Mutating a minibinder against a truncated hemoglobin

Let's begin with a histidine. It sits on a loop of our target, a group 1 truncated hemoglobin from an Acidobacteriota bacterium, and our 89-residue binder reaches it from both a helix and a loop. Every structure and binding effect here is computed, with nothing measured.

Target sequence: MTHPVGTSLYARLGGYDALAAAVDDLLPRLQGDPQIGAYWKGHNTHTKARGRQMVLDFFVQALGGPAVYHGLDMKTAHHGLGITESDWAVMEGHAVAVLDKFGIQGREREEFLAAAASLKGDIVQGH

Starting binder: MDENDRKYEEFRERYKDNPEMLAVFDKLIDEFAPGPINLYAALQIVEEMIKHGVKIDAEKVFEELKELFGLPEGDEDLPEEIKRKLLGQ

Predicted structure:
């Protein structure tokens, strides 16, 4: 009858190695996408390696894990890029595919998608 | 060798004796690494460095940033706020 109060989504998803594997699967999908991949134009081996680690730090911290994200806040990082609702839907589709691949279902899936959706207002640029 | 890797190595060699330019780009790269290259964010970072006394040729920084990362050509692709700051207005 024990309900572990305060168990983070990070821990429930399998911790650092599980999130790292998910990020390593997700980023190539985004960067290679025919619609949104253009946003990563110009990135080189160095910047991709830095970016992978910072995305992982962001997710680990956001889901209650033991990392600190030191980059720009989401609004500042994306302001002015012209990211559209259609671009967001493409990114979200890849995120869903990664969740499916890693067998993430139920409450954990719902909580992750809600957390991602909470970032949409900072990332998608309106009229 | 990846073309973007070659451009980056050439940039670093071109500025090997200009530690201020290299430091500006190290800072910019640290801020952009998670995602898309963002000229708005670059402007904010450069402005903060100037506020703290760093002597920066902002026009040259943005010229090199666009060249290195293949960002849009032409001034009409830049937001008006960035154009105004780069022109010193």
């Amino acid at each position: 009858m024990t309900h572990p109060v305060g168990t983070s989504l990070y821990a429930r998803l399998g911790g650092y190695d599980a999130l790292a594997a998910a990020v390593d699967d997700l980023l190539p999908r985004l960067q290679g996408d025919p619609q949104i991949g253009a946003y990563w134009k110009g990135h080189n081996t160095h910047t991709k390696a830095r970016g992978r680690q910072m995305v992982l730090d962001f997710f680990v911290q956001a889901l209650g894990g033991p990392a600190v994200y030191h980059g720009l806040d989401m609004k500042t990082a994306h302001h002015g890029l012209g990211i559209t609702e259609s671009d967001w839907a493409v990114m979200e589709g890849h995120a869903v595919a990664v969740l499916d691949k890693f067998g993430i279902q139920g409450r954990e899936r719902e909580e992750f998608l809600a957390a991602a959706a909470s970032l949409k207002g900072d990332i998608v640029q309106g009229h | 060798m990846d073309e973007n890797d070659r451009k980056y190595e050439e940039f670093r060699e071109r500025y090997k004796d200009n530690p201020e330019m290299l430091a500006v780009f190290d800072k910019l790269i640290d801020e952009f690494a998670p995602g898309p290259i963002n000229l708005y964010a670059a402007l904010q970072i450069v402005e903060e460095m100037i506020k703290h006394g760093v002597k920066i040729d902002a026009e040259k920084v943005f010229e090199e940033l666009k060249e290195l990362f293949g960002l849009p050509e032409g001034d009409e692709d830049l937001p008006e706020e960035i154009k105004r700051k780069l022109l010193g207005q």

That histidine is the target's His43, hydrogen-bonded to binder Asn4 and the backbone of binder Gly35. Nearby, the binder's Asp5 bonds to target Thr45, its Asp30 forms a salt bridge with Arg50, and its Asn38 bonds to the backbone around Ala77. Each variant adds mutations to the working design, our best so far.

1. D5N, E31R and A41G together likely make a looser binder than the starting design. In the binder, Asp5 had hydrogen-bonded to target Thr45, Glu31 lay against target Leu72, and Ala41 grazed Leu72 and Thr76. Removing a charge, reversing another and putting glycine in a helix could each hurt, but no reliable bound structure emerges to tell us.

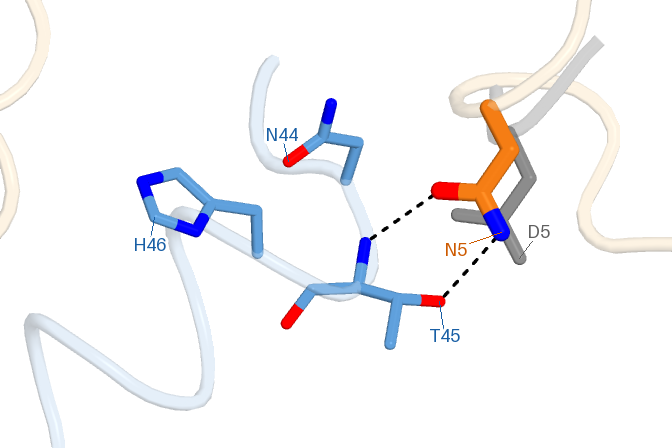
D5N beside target Asn44, Thr45 and His46, with the old side chain gray, the new one orange and target residues blue. Dashes in these pictures mark polar contacts in a single prediction; the text follows the consensus of the predictions, so the two can differ.

2. Once A33F, A41G and L68H are introduced, the predicted interaction weakens. Ala33, in the binder's second helix, rested on target Arg50; phenylalanine only brushes Gly51 and Met54. Gly41 no longer reaches Thr76, and His68 is as marginal as the leucine was. Binder Asn38 also loses its bond to target His79, so the larger ring may be displacing its neighbors.

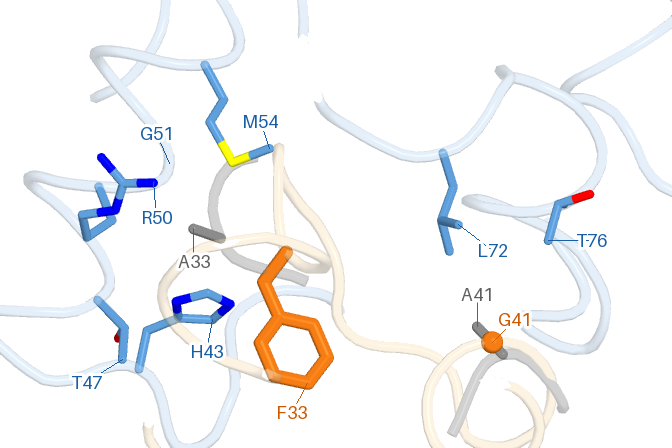
A33F and A41G, with target Thr47, Arg50, Met54, Leu72 and Thr76.

3. If we apply Y8D, P34F and L68V, binding is expected to go up. Look at binder loop position 34. Proline touched only target Met54, whereas phenylalanine reaches Met54, Val55, Phe58, Tyr69 and Met74. Burying a ring in that hydrophobic pocket plausibly drives the gain, though it isn't tested alone. Asp8 gives up tyrosine's packing on target Asn44 and His46, and Val68 remains peripheral. All three mutations enter the working design.

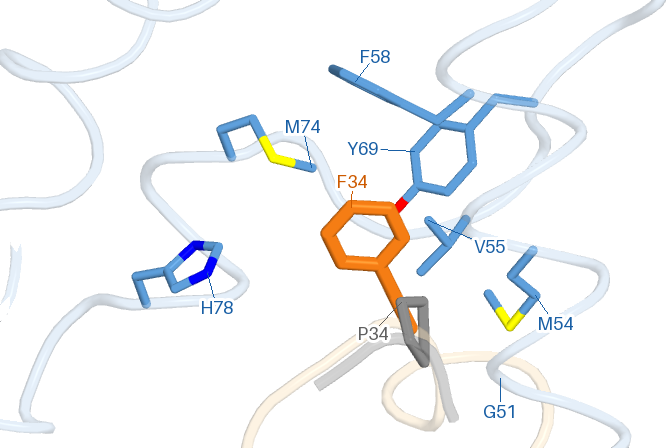
P34F among target Met54, Val55, Phe58, Tyr69 and Met74.

4. When D5Y, D8S and D75E are applied, contact with the target should weaken sharply. The binder has no dependable placement afterward. Its Asp8 and Asp75 had little or no contact, so suspicion falls on Asp5 in the first helix: a bulky tyrosine is unlikely to reproduce its bonds to the side chain and backbone of target Thr45.

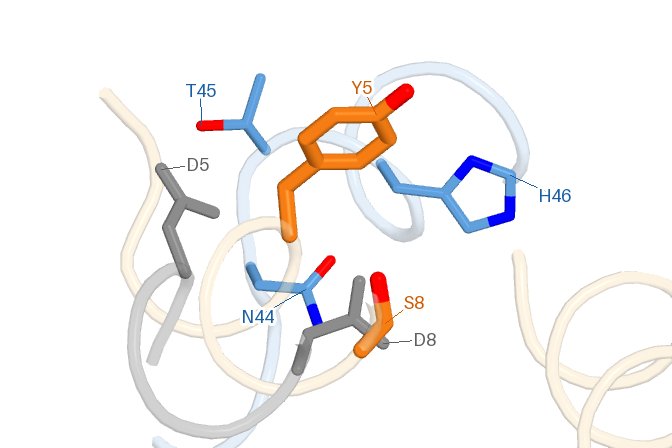
D5Y and D8S laid onto the earlier design's pose, near target Asn44, Thr45 and His46.

5. Here we assess N4L, I37Y and L71W, and predicted binding is far weaker than the working design's. Binder Asn4 had bonded to the backbone of target Lys41 and His43, which a leucine side chain cannot do. Binder Ile37 lay against Gly42 and His43, while Leu71 had no lasting contact. Without a trustworthy bound structure, blaming the lost bonds remains a guess.

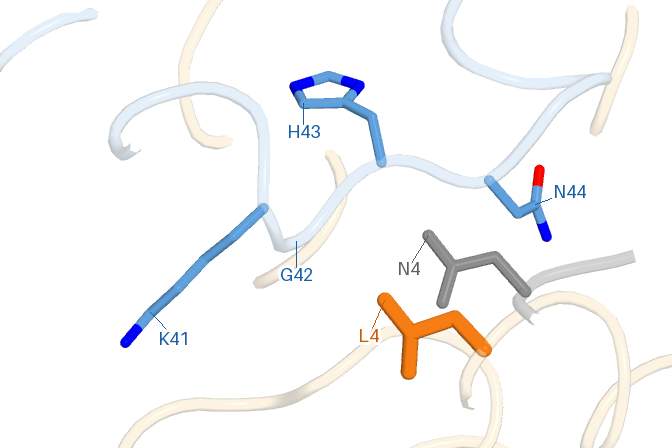
N4L beside target Lys41, Gly42, His43 and Asn44.

6. With E73P and D75Q, the computed affinity rises. Neither binder loop position had held a steady contact. Now Pro73 meets target Ala38 and Tyr39, while Gln75 and the existing Pro72 settle on target Leu81. Shedding negative charges may help the loop approach this largely nonpolar surface, and proline may stiffen it. We keep both mutations.

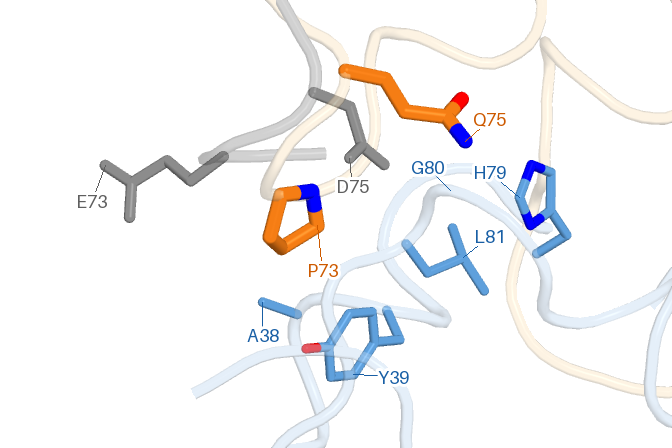
E73P and D75Q, with target Ala38, Tyr39 and Leu81.

7. D5R, F34M and Y40F likely make a much looser binder. Arg5 loses the aspartate's bonds to target Thr45 and merely skims Asn44. Met34 stays in the pocket but lets go of target Met54, perhaps because a flexible chain fills the space less well than a ring. Phe40 adds contact with target His79, apparently too little to compensate.

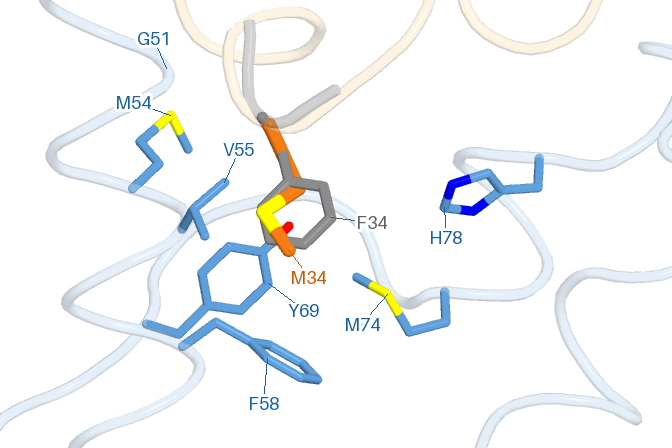
F34M among target Met54, Val55, Phe58, Tyr69 and Met74.

8. Once I37F and V68L are introduced, the modelled interaction weakens. In the binder's central loop, Phe37 keeps contact with target Gly42 and His43 and adds Thr47, but isoleucine's backbone bond to Tyr39 disappears. Leu68 still just grazes Gly42. Elsewhere, binder Pro36 leaves target His78 and binder Ile29 leaves His46. We can't separate the two mutations' effects.

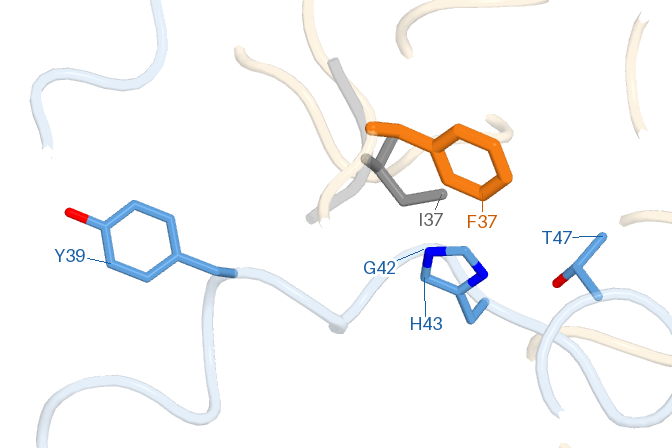
I37F beside target Tyr39, Gly42, His43 and Thr47.

9. If we apply F34W, I37V and F69L, predicted binding goes down steeply. Trp34 keeps target Met54 but abandons the rest of the pocket for Trp40, Ala77 and His78, suggesting that it is too large to sit as phenylalanine does. The smaller Val37 loses target Tyr39, Gly42 and His43, and Leu69 gives up phenylalanine's contact with Thr47.

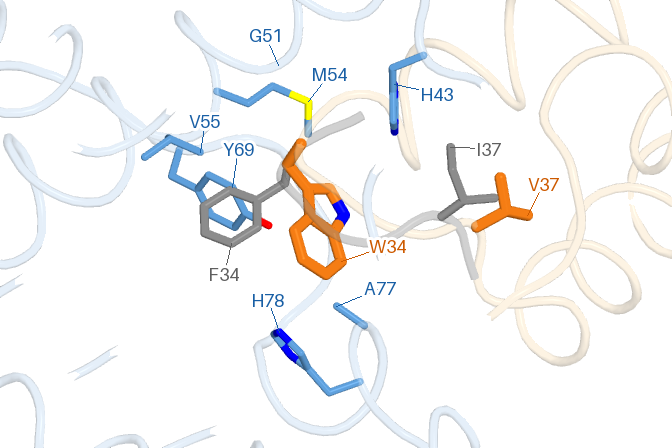
F34W and I37V, with target His43, Met54, Val55, Tyr69, Ala77 and His78.

10. When P36I, N38V and Q44T are applied, the hold on the target should weaken greatly. Val38 still touches target Leu81, but lacks the amide that bonded to the backbone of Ala77 and His79. Ile36 trades target His78 for Trp40, and Thr44 loses a faint contact with Thr76. Binder Ile37 also slips off Gly42 and His43, perhaps because the loop needs its proline for shape.

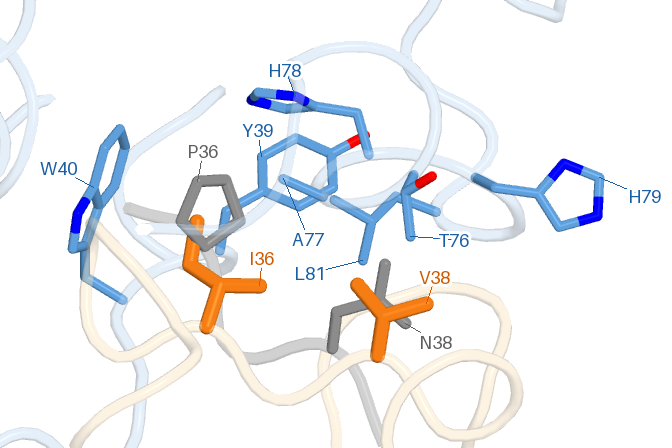
P36I and N38V, with target Tyr39, Trp40, Ala77, His78, His79 and Leu81.

11. For the variant carrying D8S, F34Y and P36V, computed binding is far weaker than the working design's. Tyrosine adds only a hydroxyl, yet Tyr34 retains just target Met74 from the pocket and shifts toward His78. That polar group may be hard to bury here. Val36 keeps target Leu81 but loses Tyr39 and His78, while Ser8 stays at the fringe.

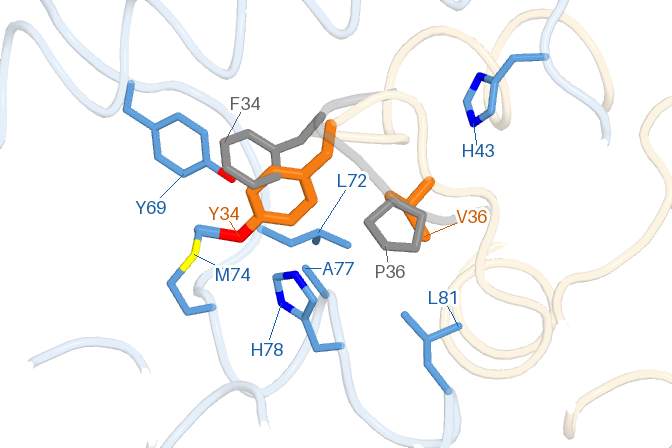
F34Y and P36V, with target Tyr69, Met74, His78 and Leu81.

12. With I37F and M49A, the expected affinity falls. This time Phe37 only brushes target Tyr39 and Leu81, losing isoleucine's backbone bond and its packing on Gly42 and His43. Position 49, in the binder's third helix, has no steady target contact either way, so any effect there is presumably indirect. Notice that the same ring sits differently in different company.

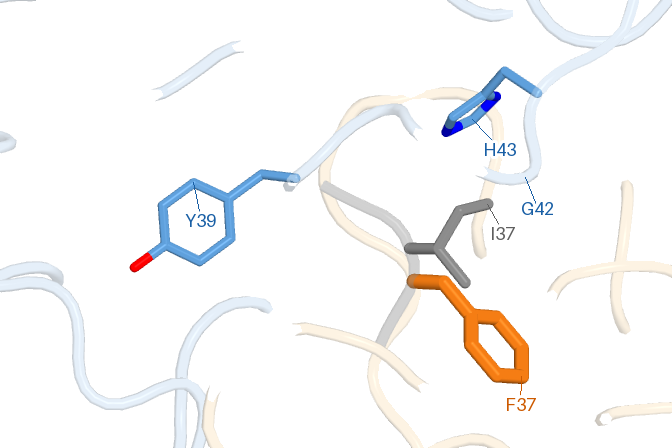
I37F near target Tyr39, Gly42 and His43.

13. F34I, N38G and V68E likely make a far looser binder, and no convincing complex emerges. The binder loses the ring that filled the pocket around target Val55 and the amide that bonded to Ala77 and His79, while gaining a charge near Gly42. The first two seem the likelier causes, though that is inference from the old contacts.

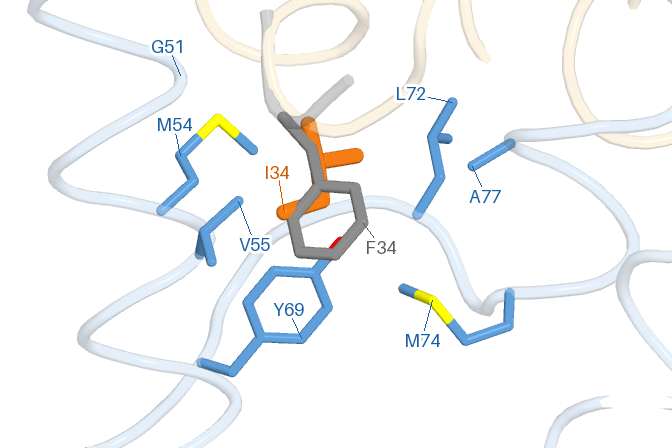
F34I with target Met54, Val55, Tyr69 and Met74.

14. Once D8Y, A41L and V68L are introduced, the predicted interaction weakens a great deal. Leu41, in the binder's third helix, packs on target Leu72 where alanine hardly reached, while Tyr8 and Leu68 remain marginal. But the binder's Ile29, Pro36 and Ile37 lose target His46, His78 and Gly42, respectively. Added bulk may shift the binder, though the contacts don't fully explain so large a drop.

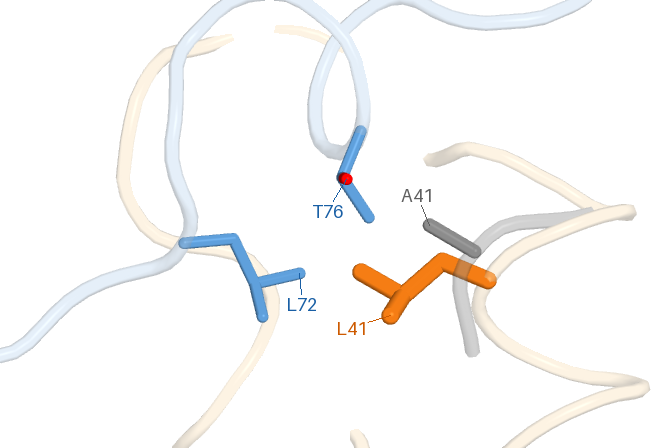
A41L beside target Leu72 and Thr76.

15. If we apply I37F, Y40E and G70I, binding is predicted to go up. Binder loop residue Gly70 had no steady contact; isoleucine now rests on target Tyr39, Lys41 and Leu81, plausibly covering exposed nonpolar surface. Phe37 trades the backbone bond to Tyr39 for contact with Thr47, and Glu40 mostly withdraws from Gly80. Since I37F also appeared in two losing variants, Ile70 is the more appealing explanation, though unproven. All three are carried forward.

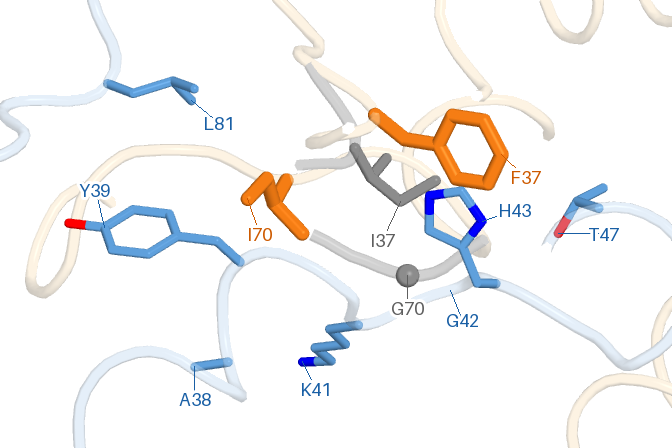
I37F and G70I, with target Tyr39, Lys41, Gly42, His43, Thr47 and Leu81.

16. When I29S and F62L are applied, contact with the target should weaken markedly. Ile29, in the binder's second helix, packed against target Thr47, which the small, polar serine scarcely reaches. Position 62, in the fourth helix, has no lasting target contact before or after. Shrinking these hydrophobic residues may disturb the binder's own packing, since the interface change alone looks modest.

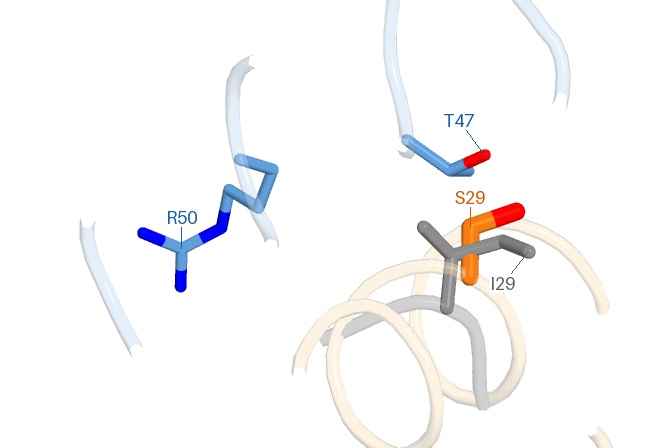
I29S near target Thr47 and Arg50.

Our best design, then, is variant 15, carrying Y8D, P34F, I37F, Y40E, L68V, G70I, E73P and D75Q. It is predicted to bind far better than the start, with a confidently modelled interface.

Final binder: MDENDRKDEEFRERYKDNPEMLAVFDKLIDEFAFGPFNLEAALQIVEEMIKHGVKIDAEKVFEELKEVFILPPGQEDLPEEIKRKLLGQ

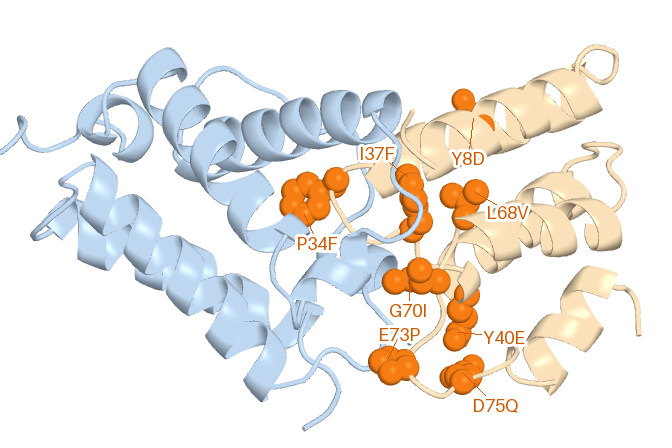
The final complex, target pale blue and binder pale orange, with side chains that differ from the start as orange spheres.

So what does this target want? The predictions favor phenylalanine at binder position 34, in the pocket of target Met54, Val55, Phe58, Tyr69 and Met74. They also favor nonpolar cover for target Tyr39 and Leu81, supplied by binder Pro36, Ile70 and Pro72. Phe37 can lie along the target's His43 loop, but its value depends on context.

Around these, they favor short polar side chains that bond to the target's backbone: binder Asn4 to His43, Asp5 to Thr45, and Asn38 to Ala77 and His79. The best design also keeps binder Ile29 against target Thr47 and Asp30 paired with Arg50.

They argue against methionine, tryptophan, tyrosine or isoleucine at binder position 34, against replacing those polar anchors or Pro36, and against shrinking Ile29 and Phe62 together. Because mutations always came in groups, each preference remains an inference.